# Nanobody design against a blue copper domain protein

The target is a blue (type 1) copper domain-containing protein from Pseudomonadota.

Target sequence: MKTIKSLLLVLGLSPMLVWAAGSMEGHASPASASKSAAGQPGKPAKVSRTVNVTMSDTMRFAPDSIQVKRGETVRFVVRNVGKVEHEMVIGTAAELKEHAQMMRSMPDAKHPTPNQITLAPGKQGTLVWQFDGPGTVEFACLVPGHFEAGMVGKVAVK

Starting nanobody, numbered sequentially along the chain: QVQLVETGGGLVQAGGSLRLSCAASGNTSRISIMGWYRQAPGKQRELVAAIASAGMIAYADSVQGRFTISRDNAKNAVYLQMNSLTPEDTAVYFCNAKEFDEENDDEYTDYWGQGTQVTVSS

Modelled complex:
């Protein structure tokens, strides 16, 4: 039985948003050791390249398609060029779908997620990620409505 | 229909621990998120913890670091280990399961257990 059309969930997951004015902020938190097919938090000393990613109010990442080698550690420098909050969350398709469902249904919950960076309008930060396995990894903005509008990118791990 | 059965509530002294269990039965194939809410006398029901089938976890601020949620997908069961309990944790704890619409991820159905009382004495 289907009962509720987004009436409980549309809501502010805003409390987790933290900015530092005038600096490159938004480092991924050190994680408890969680393994994912999408990879793991990268070590800064192992970074092989830096990729600049912009997030815009057109609900797009630029670039939205990236190719990496298995085992490669990438520093993402992420900038929100829009007027609303955006985020970059790295995961498998299943992980991103469930994360989006949790954000919509539990707006007051904390997610200790080392695989994401959330940025207020005009802010910039970094996310360092190691891509372990072959296959496709995704990244998305999971602010309610943005994922559904197609704010998704792909990383091909070869 | 999904039925949820909770166990493990009771009376405990401050600083103590309890473990809640909840098992889902019925048409559980579309349940993606399971978790626990609580309601203290005179207060609104609030999220405590939730866990998705792929393992994503969320906690309320008030329980972060003290409570641990886990899930056994094969048994359709969810567990809440509650440590370092205080009188402020006294409430009826409800198991919750969420079934999302296949066509519209903005829509979901909540299923609730009957609730189990947790009482923390000073």
């Amino acid at each position: 039985m289907k009962t509720i059309k987004s009436l409980l969930l549309v809501l502010g997951l805003s409390p987790m948003l933290v900015w530092a004015a005038g600096s490159m902020e938004g480092h991924a938190s050190p994680a408890s050791a969680s393994k994912s097919a999408a990879g793991q938090p990268g070590k800064p000393a192992k970074v092989s390249r830096t990729v600049n990613v912009t997030m815009s109010d057109t609900m797009r990442f630029a670039p939205d398609s990236i190719q990496v080698k298995r085992g490669e550690t990438v520093r993402f420098v992420v900038r929100n060029v829009g007027k609303v909050e955006h985020e970059m969350v790295i995961g498998t398709a299943a992980e991103l779908k469930e994360h989006a469902q949790m954000m919509r249904s539990m707006p007051d919950a904390k997610h200790p997620t080392p695989n994401q960076i959330t940025l207020a309008p005009g802010k910039q930060g970094t996310l360092v990620w190691q891509f372990d396995g072959p296959g496709t990894v995704e990244f998305a903005c999971l602010v309610p409505g943005h994922f559904e509008a197609g704010m998704v990118g792909k990383v091909a791990v070869k | 229909q999904v039925q949820l059965v909770e166990t493990g509530g009771g009376l405990v002294q401050a600083g103590g621990s309890l473990r809640l269990s909840c098992a889902a039965s019925g048409n559980t194939s579309r349940i993606s998120i399971m978790g626990w809410y609580r309601q203290a006398p005179g207060k609104q029901r609030e999220l405590v913890a939730a866990i998705a089938s792929a393992g994503m976890i969320a906690y309320a601020d008030s329980v972060q670091g003290r409570f641990t949620i886990s899930r056994d997908n094969a048994k359709n069961a969810v567990y809440l280990q509650m440590n370092s309990l205080t009188p402020e944790d006294t409430a009826v704890y409800f198991c919750n399961a969420k079934e999302f619409d296949e066509e519209n991820d903005d829509e979901y159905t909540d299923y609730w257990g009957q609730g189990t009382q947790v009482t923390v004495s000073s």

All structures and binding effects described here are predicted by computation rather than measured.

## Trial 1

Changing binder Ser32 to His and Ile33 to Tyr in CDR1 is strongly disfavored by the calculation. Ser32 originally hydrogen-bonds to target Gln101, while Ile33 rests against target Gln101, Met102 and Met106. The variant cannot be placed reliably, perhaps because two rings crowd this helical surface. The starting design remains the running best.

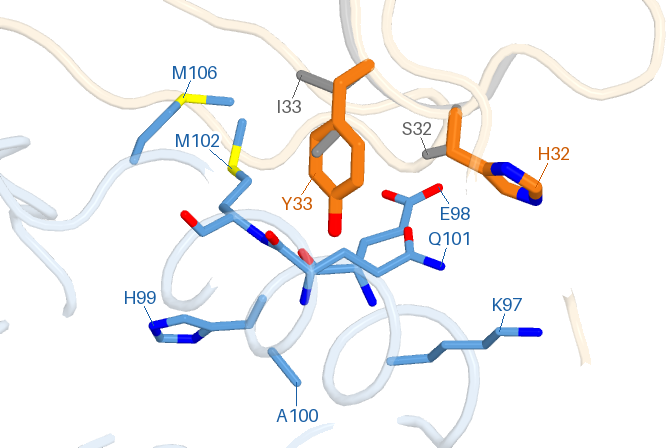
Ser32 to His and Ile33 to Tyr overlaid on the earlier pose near target Gln101, Met102 and Met106, with old side chains gray, new ones orange and target residues blue. The close-ups each come from a single predicted structure, whose polar contacts are dashed; the text counts only contacts that most of the models share.

## Trial 2

With binder Ile57 to Glu in CDR2 and Asp105 to Pro in CDR3, predicted affinity rises. The binder repositions, and Glu57, like isoleucine, only grazes the target. Pro105 gives up a salt bridge to target Arg104 but keeps the backbone hydrogen bond. The contacts do not explain the gain, though proline may stiffen the loop. Both changes enter the running best.

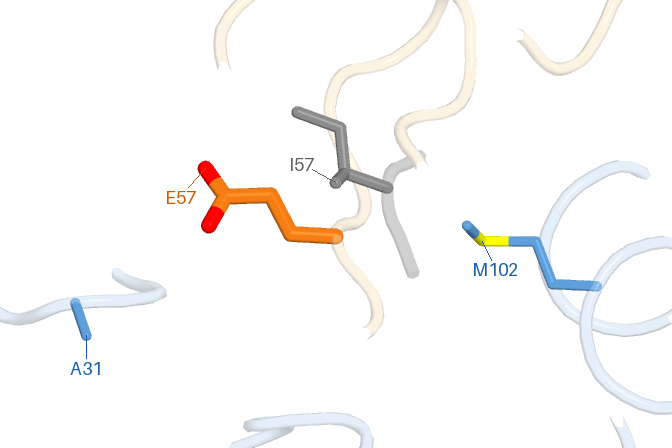
Ile57 to Glu near target Ala31 and Met102.

## Trial 3

Binder Met56 to Arg and Tyr59 to Phe, both in CDR2, are together predicted to be neutral. Arg56 retains methionine's packing against target His99 and Met102, loses His111, and hydrogen-bonds to His99, Asn115 and the Pro112 backbone. Phe59 preserves the main-chain bond to target Lys110, which needs no hydroxyl. The cost of burying a charge may offset the new bonds. Neither change is kept.

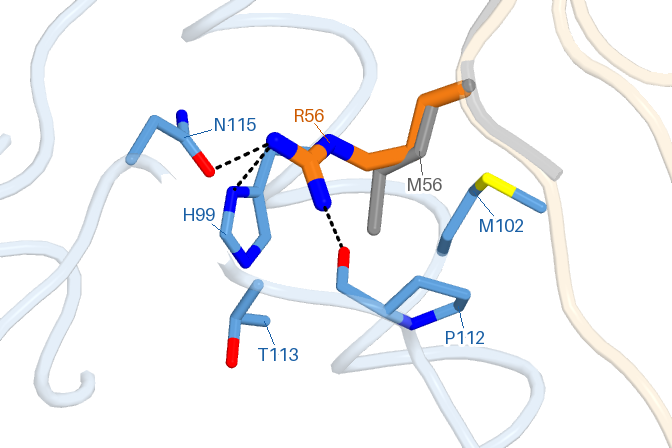
Met56 to Arg near target His99, Pro112 and Asn115, with the old binder overlaid on the new pose.

## Trial 4

Binder Met56 to Pro, with Lys98 to Ile in CDR3, ranks about level with the running best. Pro56 meets target Glu95 and His99 but leaves Met102 and His111. Lys98 lies against target Ser105 and Met106, whereas isoleucine only brushes Met106. New contacts with target Ala94 and Pro112 may balance losses at Gln101, Ser105 and Ala109. The pair is set aside.

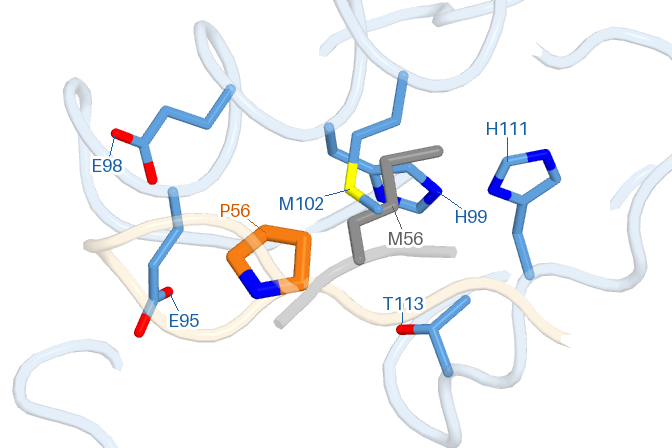
Met56 to Pro among target Glu95, His99 and Met102.

## Trial 5

Binder Ile51 to Tyr in CDR2 and Phe100 to Tyr in CDR3 rank far worse. In the running best, Ile51 scarcely reaches target Met102, and Phe100 leans on target Gln101. The variant yields no dependable complex. A bulky ring at 51 might disturb the nanobody's own packing, but the added hydroxyl at 100 cannot be excluded. Both are dropped.

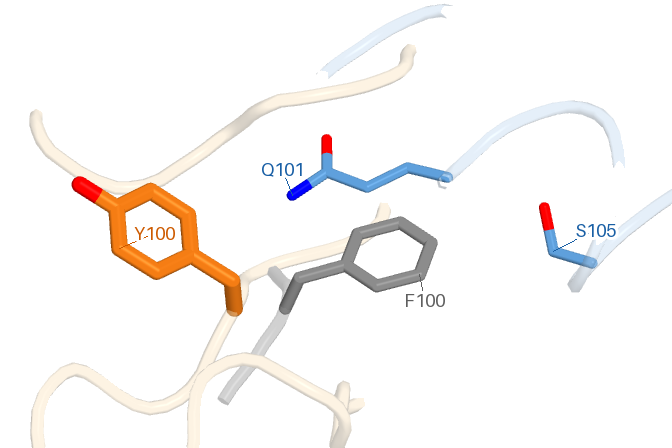
Phe100 to Tyr overlaid on the earlier pose near target Gln101 and Ser105.

## Trial 6

Changing binder Ser32 to Trp and Lys98 to Ser is computed to be highly unfavorable. The side chains that engage target Gln101, Ser105 and Met106 are replaced, and the binder's placement becomes uncertain. As in trial 1, a ring at 32 may lack room, although neither trial isolates it. The running best stands.

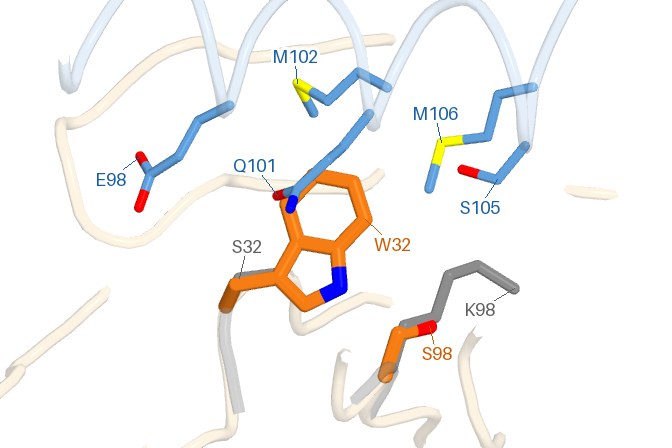
Ser32 to Trp and Lys98 to Ser overlaid on the earlier pose near target Gln101, Ser105 and Met106.

## Trial 7

Binder Met56 to Gln, with Asp106 to Tyr in CDR3, leaves predicted affinity essentially unchanged. Gln56 still covers target His99 and Met102, though not His111. Tyr106 exchanges a salt bridge with target Arg104 for packing against Arg104 and Glu148, suggesting that ring contact can substitute for charge pairing here. Neither change is retained.

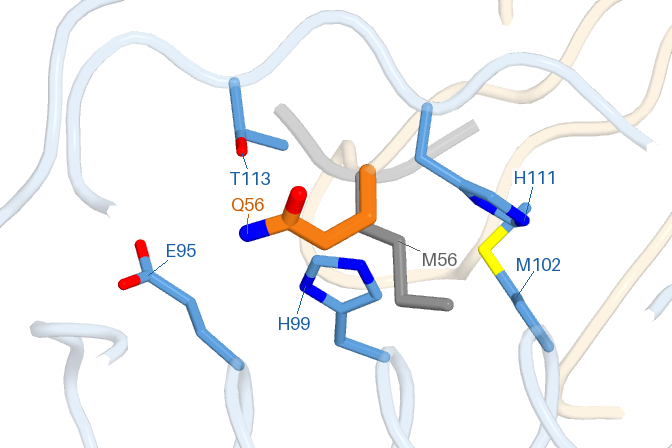
Met56 to Gln near target His99, Met102 and His111.

## Trial 8

Binder Glu57 to Gln and Lys98 to Thr are predicted to be deleterious. Position 57 stays in light contact, while the shorter Thr98 loses target Ser105 and Met106. The binder settles differently, gaining some contacts but losing packing at target Gln101 and Ser105 and the backbone bond from binder Ser53 to target Glu98. Trial 4 tolerates similar packing losses, so the cause is unclear. The pair is discarded.

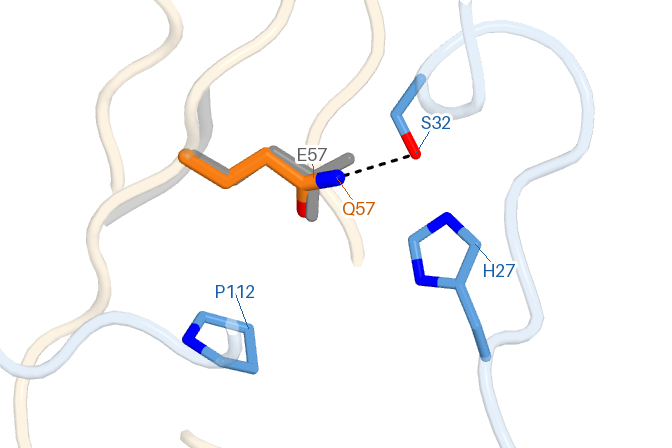
Glu57 to Gln near target His27 and Pro112, with the old binder overlaid on the new pose.

## Trial 9

The calculation is indifferent to binder Ser53 to Ala in CDR2 combined with Asp106 to Ser. Ala53 loses serine's side-chain and backbone hydrogen bonds to target Glu98, and Ser106 loses the salt bridge to target Arg104. These interactions appear dispensable, possibly because water competes for the same groups. The running best is unchanged.

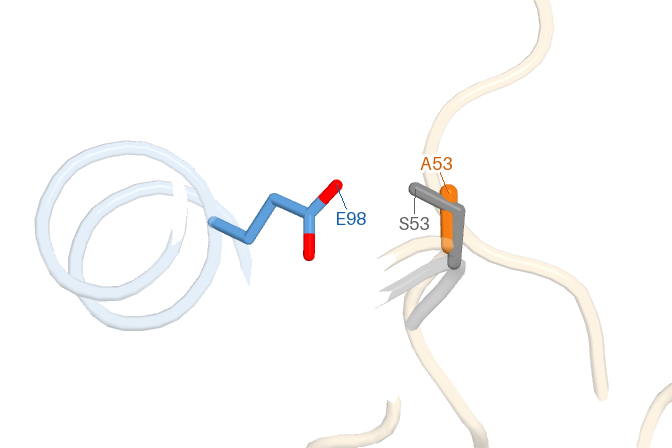
Ser53 to Ala beside target Glu98.

## Trial 10

Binder Met56 to Val and Lys98 to Gln are favored by the calculation. Val56 keeps target His99 and Met102 and trades His111 for Glu95. Gln98 replaces lysine's packing with a hydrogen bond to target Ser105. In the adjusted complex, binder Ala54 reaches target Ala94, binder Tyr59 meets target Pro112, and the binder's Glu57 forms a backbone bond with target His111. Compact valine may let CDR2 sit closer, while glutamine supplies a polar partner for serine. Both are carried forward.

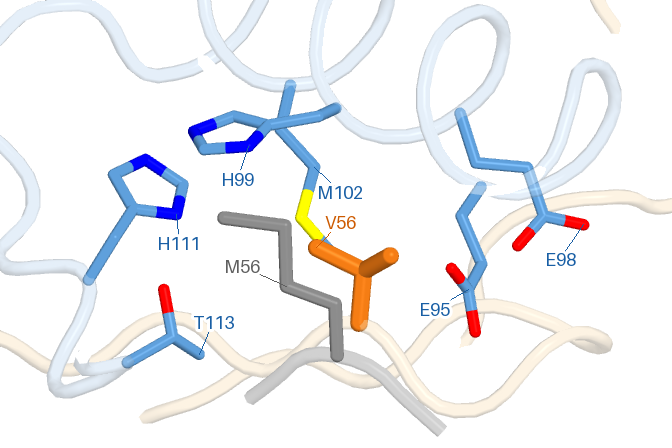
Met56 to Val among target Glu95, His99 and Met102.

## Trial 11

With binder Ala52 to Val and Ser53 to Asp in CDR2, predicted affinity falls sharply. Val52 extends alanine's contact with target Glu98 to include Met102. Asp53 keeps the backbone bond to Glu98 but replaces serine's side-chain bond with a nearby negative charge. Repulsion is plausible, as is crowding by valine. Neither change is adopted.

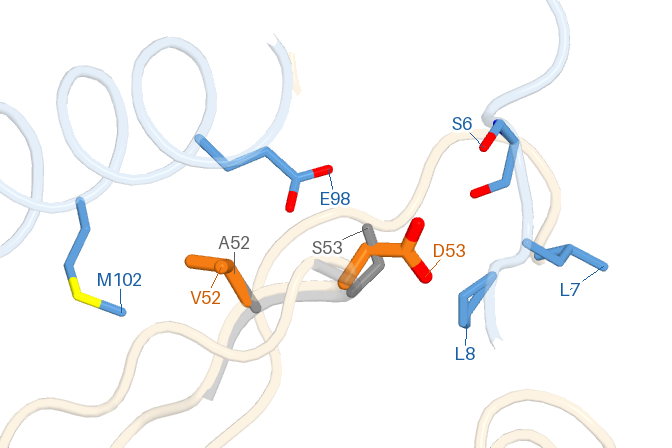
Ala52 to Val and Ser53 to Asp near target Glu98 and Met102, with the old binder overlaid on the new pose.

## Trial 12

Binder Ser53 to Arg, with Asp101 to Ser in CDR3, is predicted to be beneficial. Arg53 retains only the backbone bond to target Glu98, without a salt bridge, and position 101 has no persistent target contact before or after. Direct contacts do not account for the gain; a more positive binder may suit the acidic patch at target Glu95 and Glu98. This variant becomes the running best.

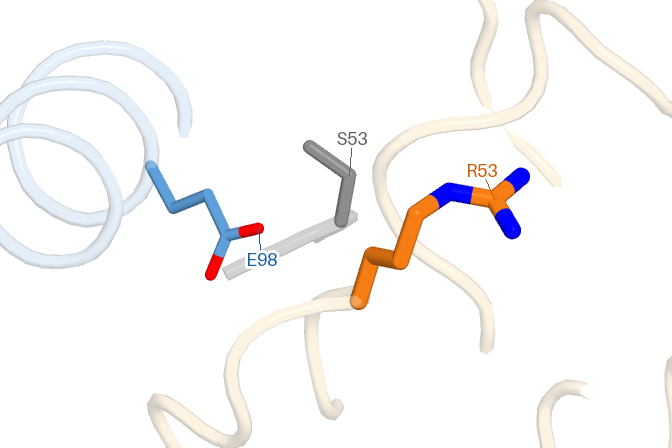
Ser53 to Arg beside target Glu98.

## Trial 13

Binder Ala54 to Glu and Val56 to Phe in CDR2 rank far worse. Glu54 keeps alanine's Ala94 contact and Glu98 backbone bond but presses its charge against target Glu95 and Glu98. Phe56 trades those two glutamates for target His111, while binder Glu57 and Tyr59 lose their hold on target His111 and Pro112. Repulsion and ring bulk may both displace the loop. The pair is rejected.

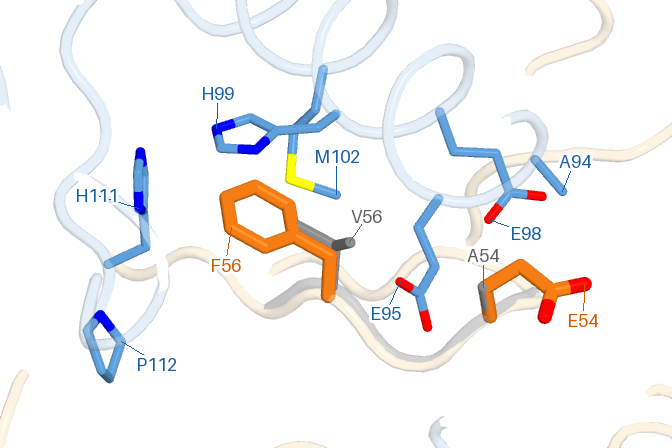
Ala54 to Glu and Val56 to Phe near target Glu95, Glu98 and His99, with the old binder overlaid on the new pose.

## Trial 14

Changing binder Glu57 to Ile and Tyr108 to Trp in CDR3 is computed to be unfavorable. Ile57 loses the backbone bond to target His111 and the packing against Pro112, and its neighbors Ala58 and Tyr59 also lose packing. Trp108 adds target Arg104 to tyrosine's Ser105 contact, apparently too little to compensate. Neither change is kept.

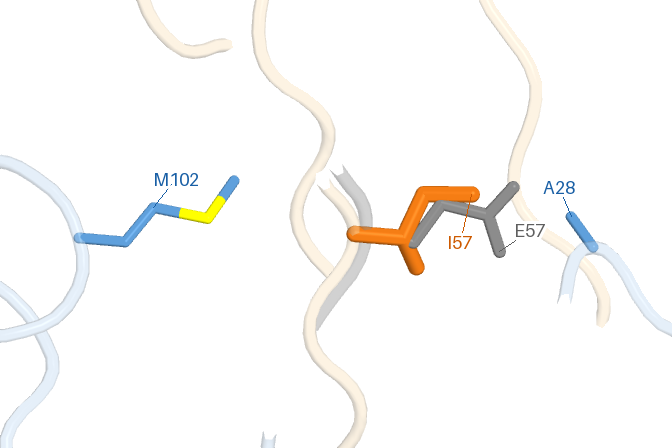
Glu57 to Ile near target Ala28 and Met102, with the old binder overlaid on the new pose.

## Trial 15

Binder Val56 to Phe and Pro105 to Asp are strongly disfavored by the calculation. Phe56 keeps target Glu95 and His99 but loses Glu98 and Met102, and neighboring binder residues lose contact with target Ala94 and Pro112. Asp105 holds the backbone bond to target Arg104 without recovering its original salt bridge. Together with trial 13, this suggests that a rigid aromatic fits poorly at 56, although it is never tested alone. The running best stands.

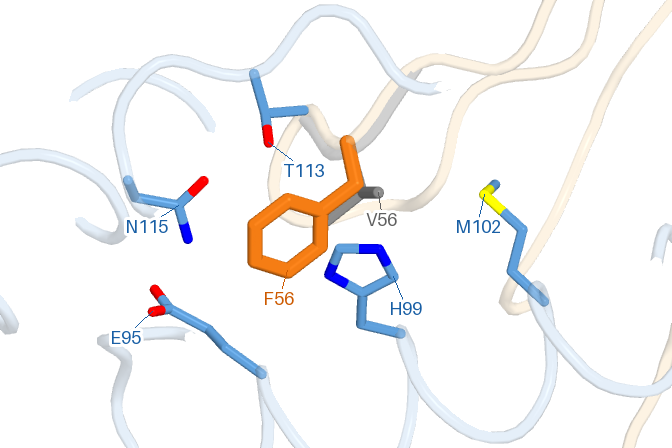
Val56 to Phe near target Glu95, His99 and Met102, with the old binder overlaid on the new pose.

## Trial 16

Predicted affinity falls with binder Ala54 to Tyr and Pro105 to Thr. Tyr54 preserves alanine's contacts and adds packing against target Glu98, but binder Glu57 slips from target Pro112. Thr105 exchanges the backbone bond to target Arg104 for a hydrogen bond to Glu148. Either bulk at 54 or a looser CDR3 could be responsible. Both changes are dropped.

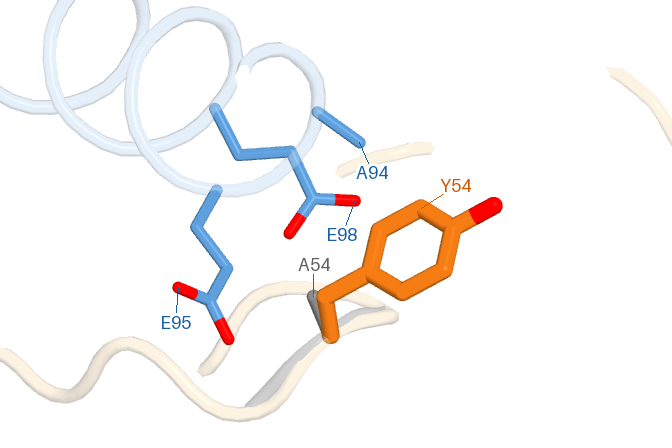
Ala54 to Tyr near target Ala94, Glu95 and Glu98, with the old binder overlaid on the new pose.

## Trial 17

Binder Ala50 to Ile and Ala52 to Leu in CDR2 are predicted to be highly deleterious. The alanines sit against target Met106 and Glu98, respectively, and no trustworthy arrangement emerges once they are enlarged. As with Val52 in trial 11, the branched side chains may simply lack space. Neither is retained.

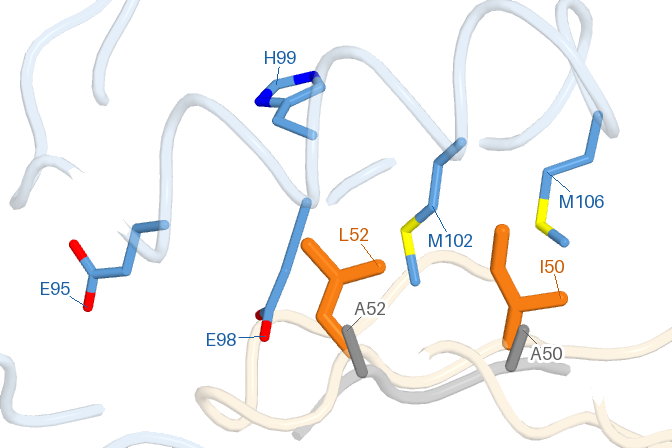
Ala50 to Ile and Ala52 to Leu overlaid on the earlier pose near target Glu98, Met102 and Met106.

## Final design and target preferences

The overall best is the trial 12 design, which ranks far better than the start and has a confidently predicted interface. It carries Ser53 to Arg, Met56 to Val, Ile57 to Glu, Lys98 to Gln, Asp101 to Ser and Asp105 to Pro.

Final sequence: QVQLVETGGGLVQAGGSLRLSCAASGNTSRISIMGWYRQAPGKQRELVAAIARAGVEAYADSVQGRFTISRDNAKNAVYLQMNSLTPEDTAVYFCNAQEFSEENPDEYTDYWGQGTQVTVSS

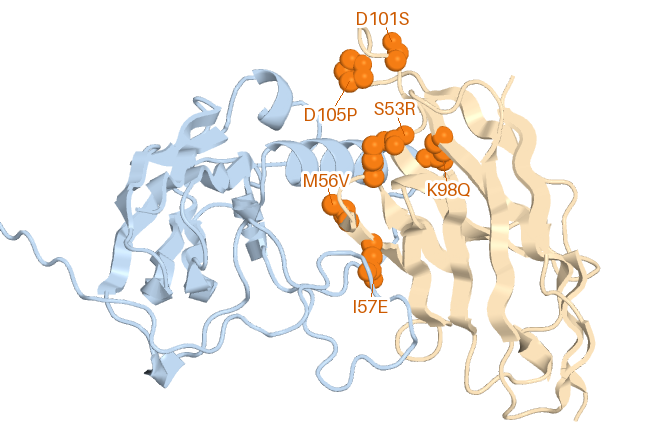
The final complex, with the target pale blue, the binder pale orange and side chains that differ from the start as orange spheres.

Because every change is tested in a pair, individual preferences are inferences. The predictions favor a close fit along the target's helical stretch from Ala94 to Ser105, with small binder residues at 32, 50, 52 and 54, compact Val56, and hydrophobic Ile33 and Phe100. Arg53 suits the acidic end, while Gln98 and Pro105 hydrogen-bond to target Ser105 and Arg104. Binder Glu57 and Tyr59 hold the target's Lys110 to Pro112 loop, largely through backbone bonds. Binder position 106 tolerates varied side chains.

The predictions argue against acidic residues at binder positions 53 and 54, aromatic rings at 32, 54 and 56, and added bulk at 33 and 50 to 52.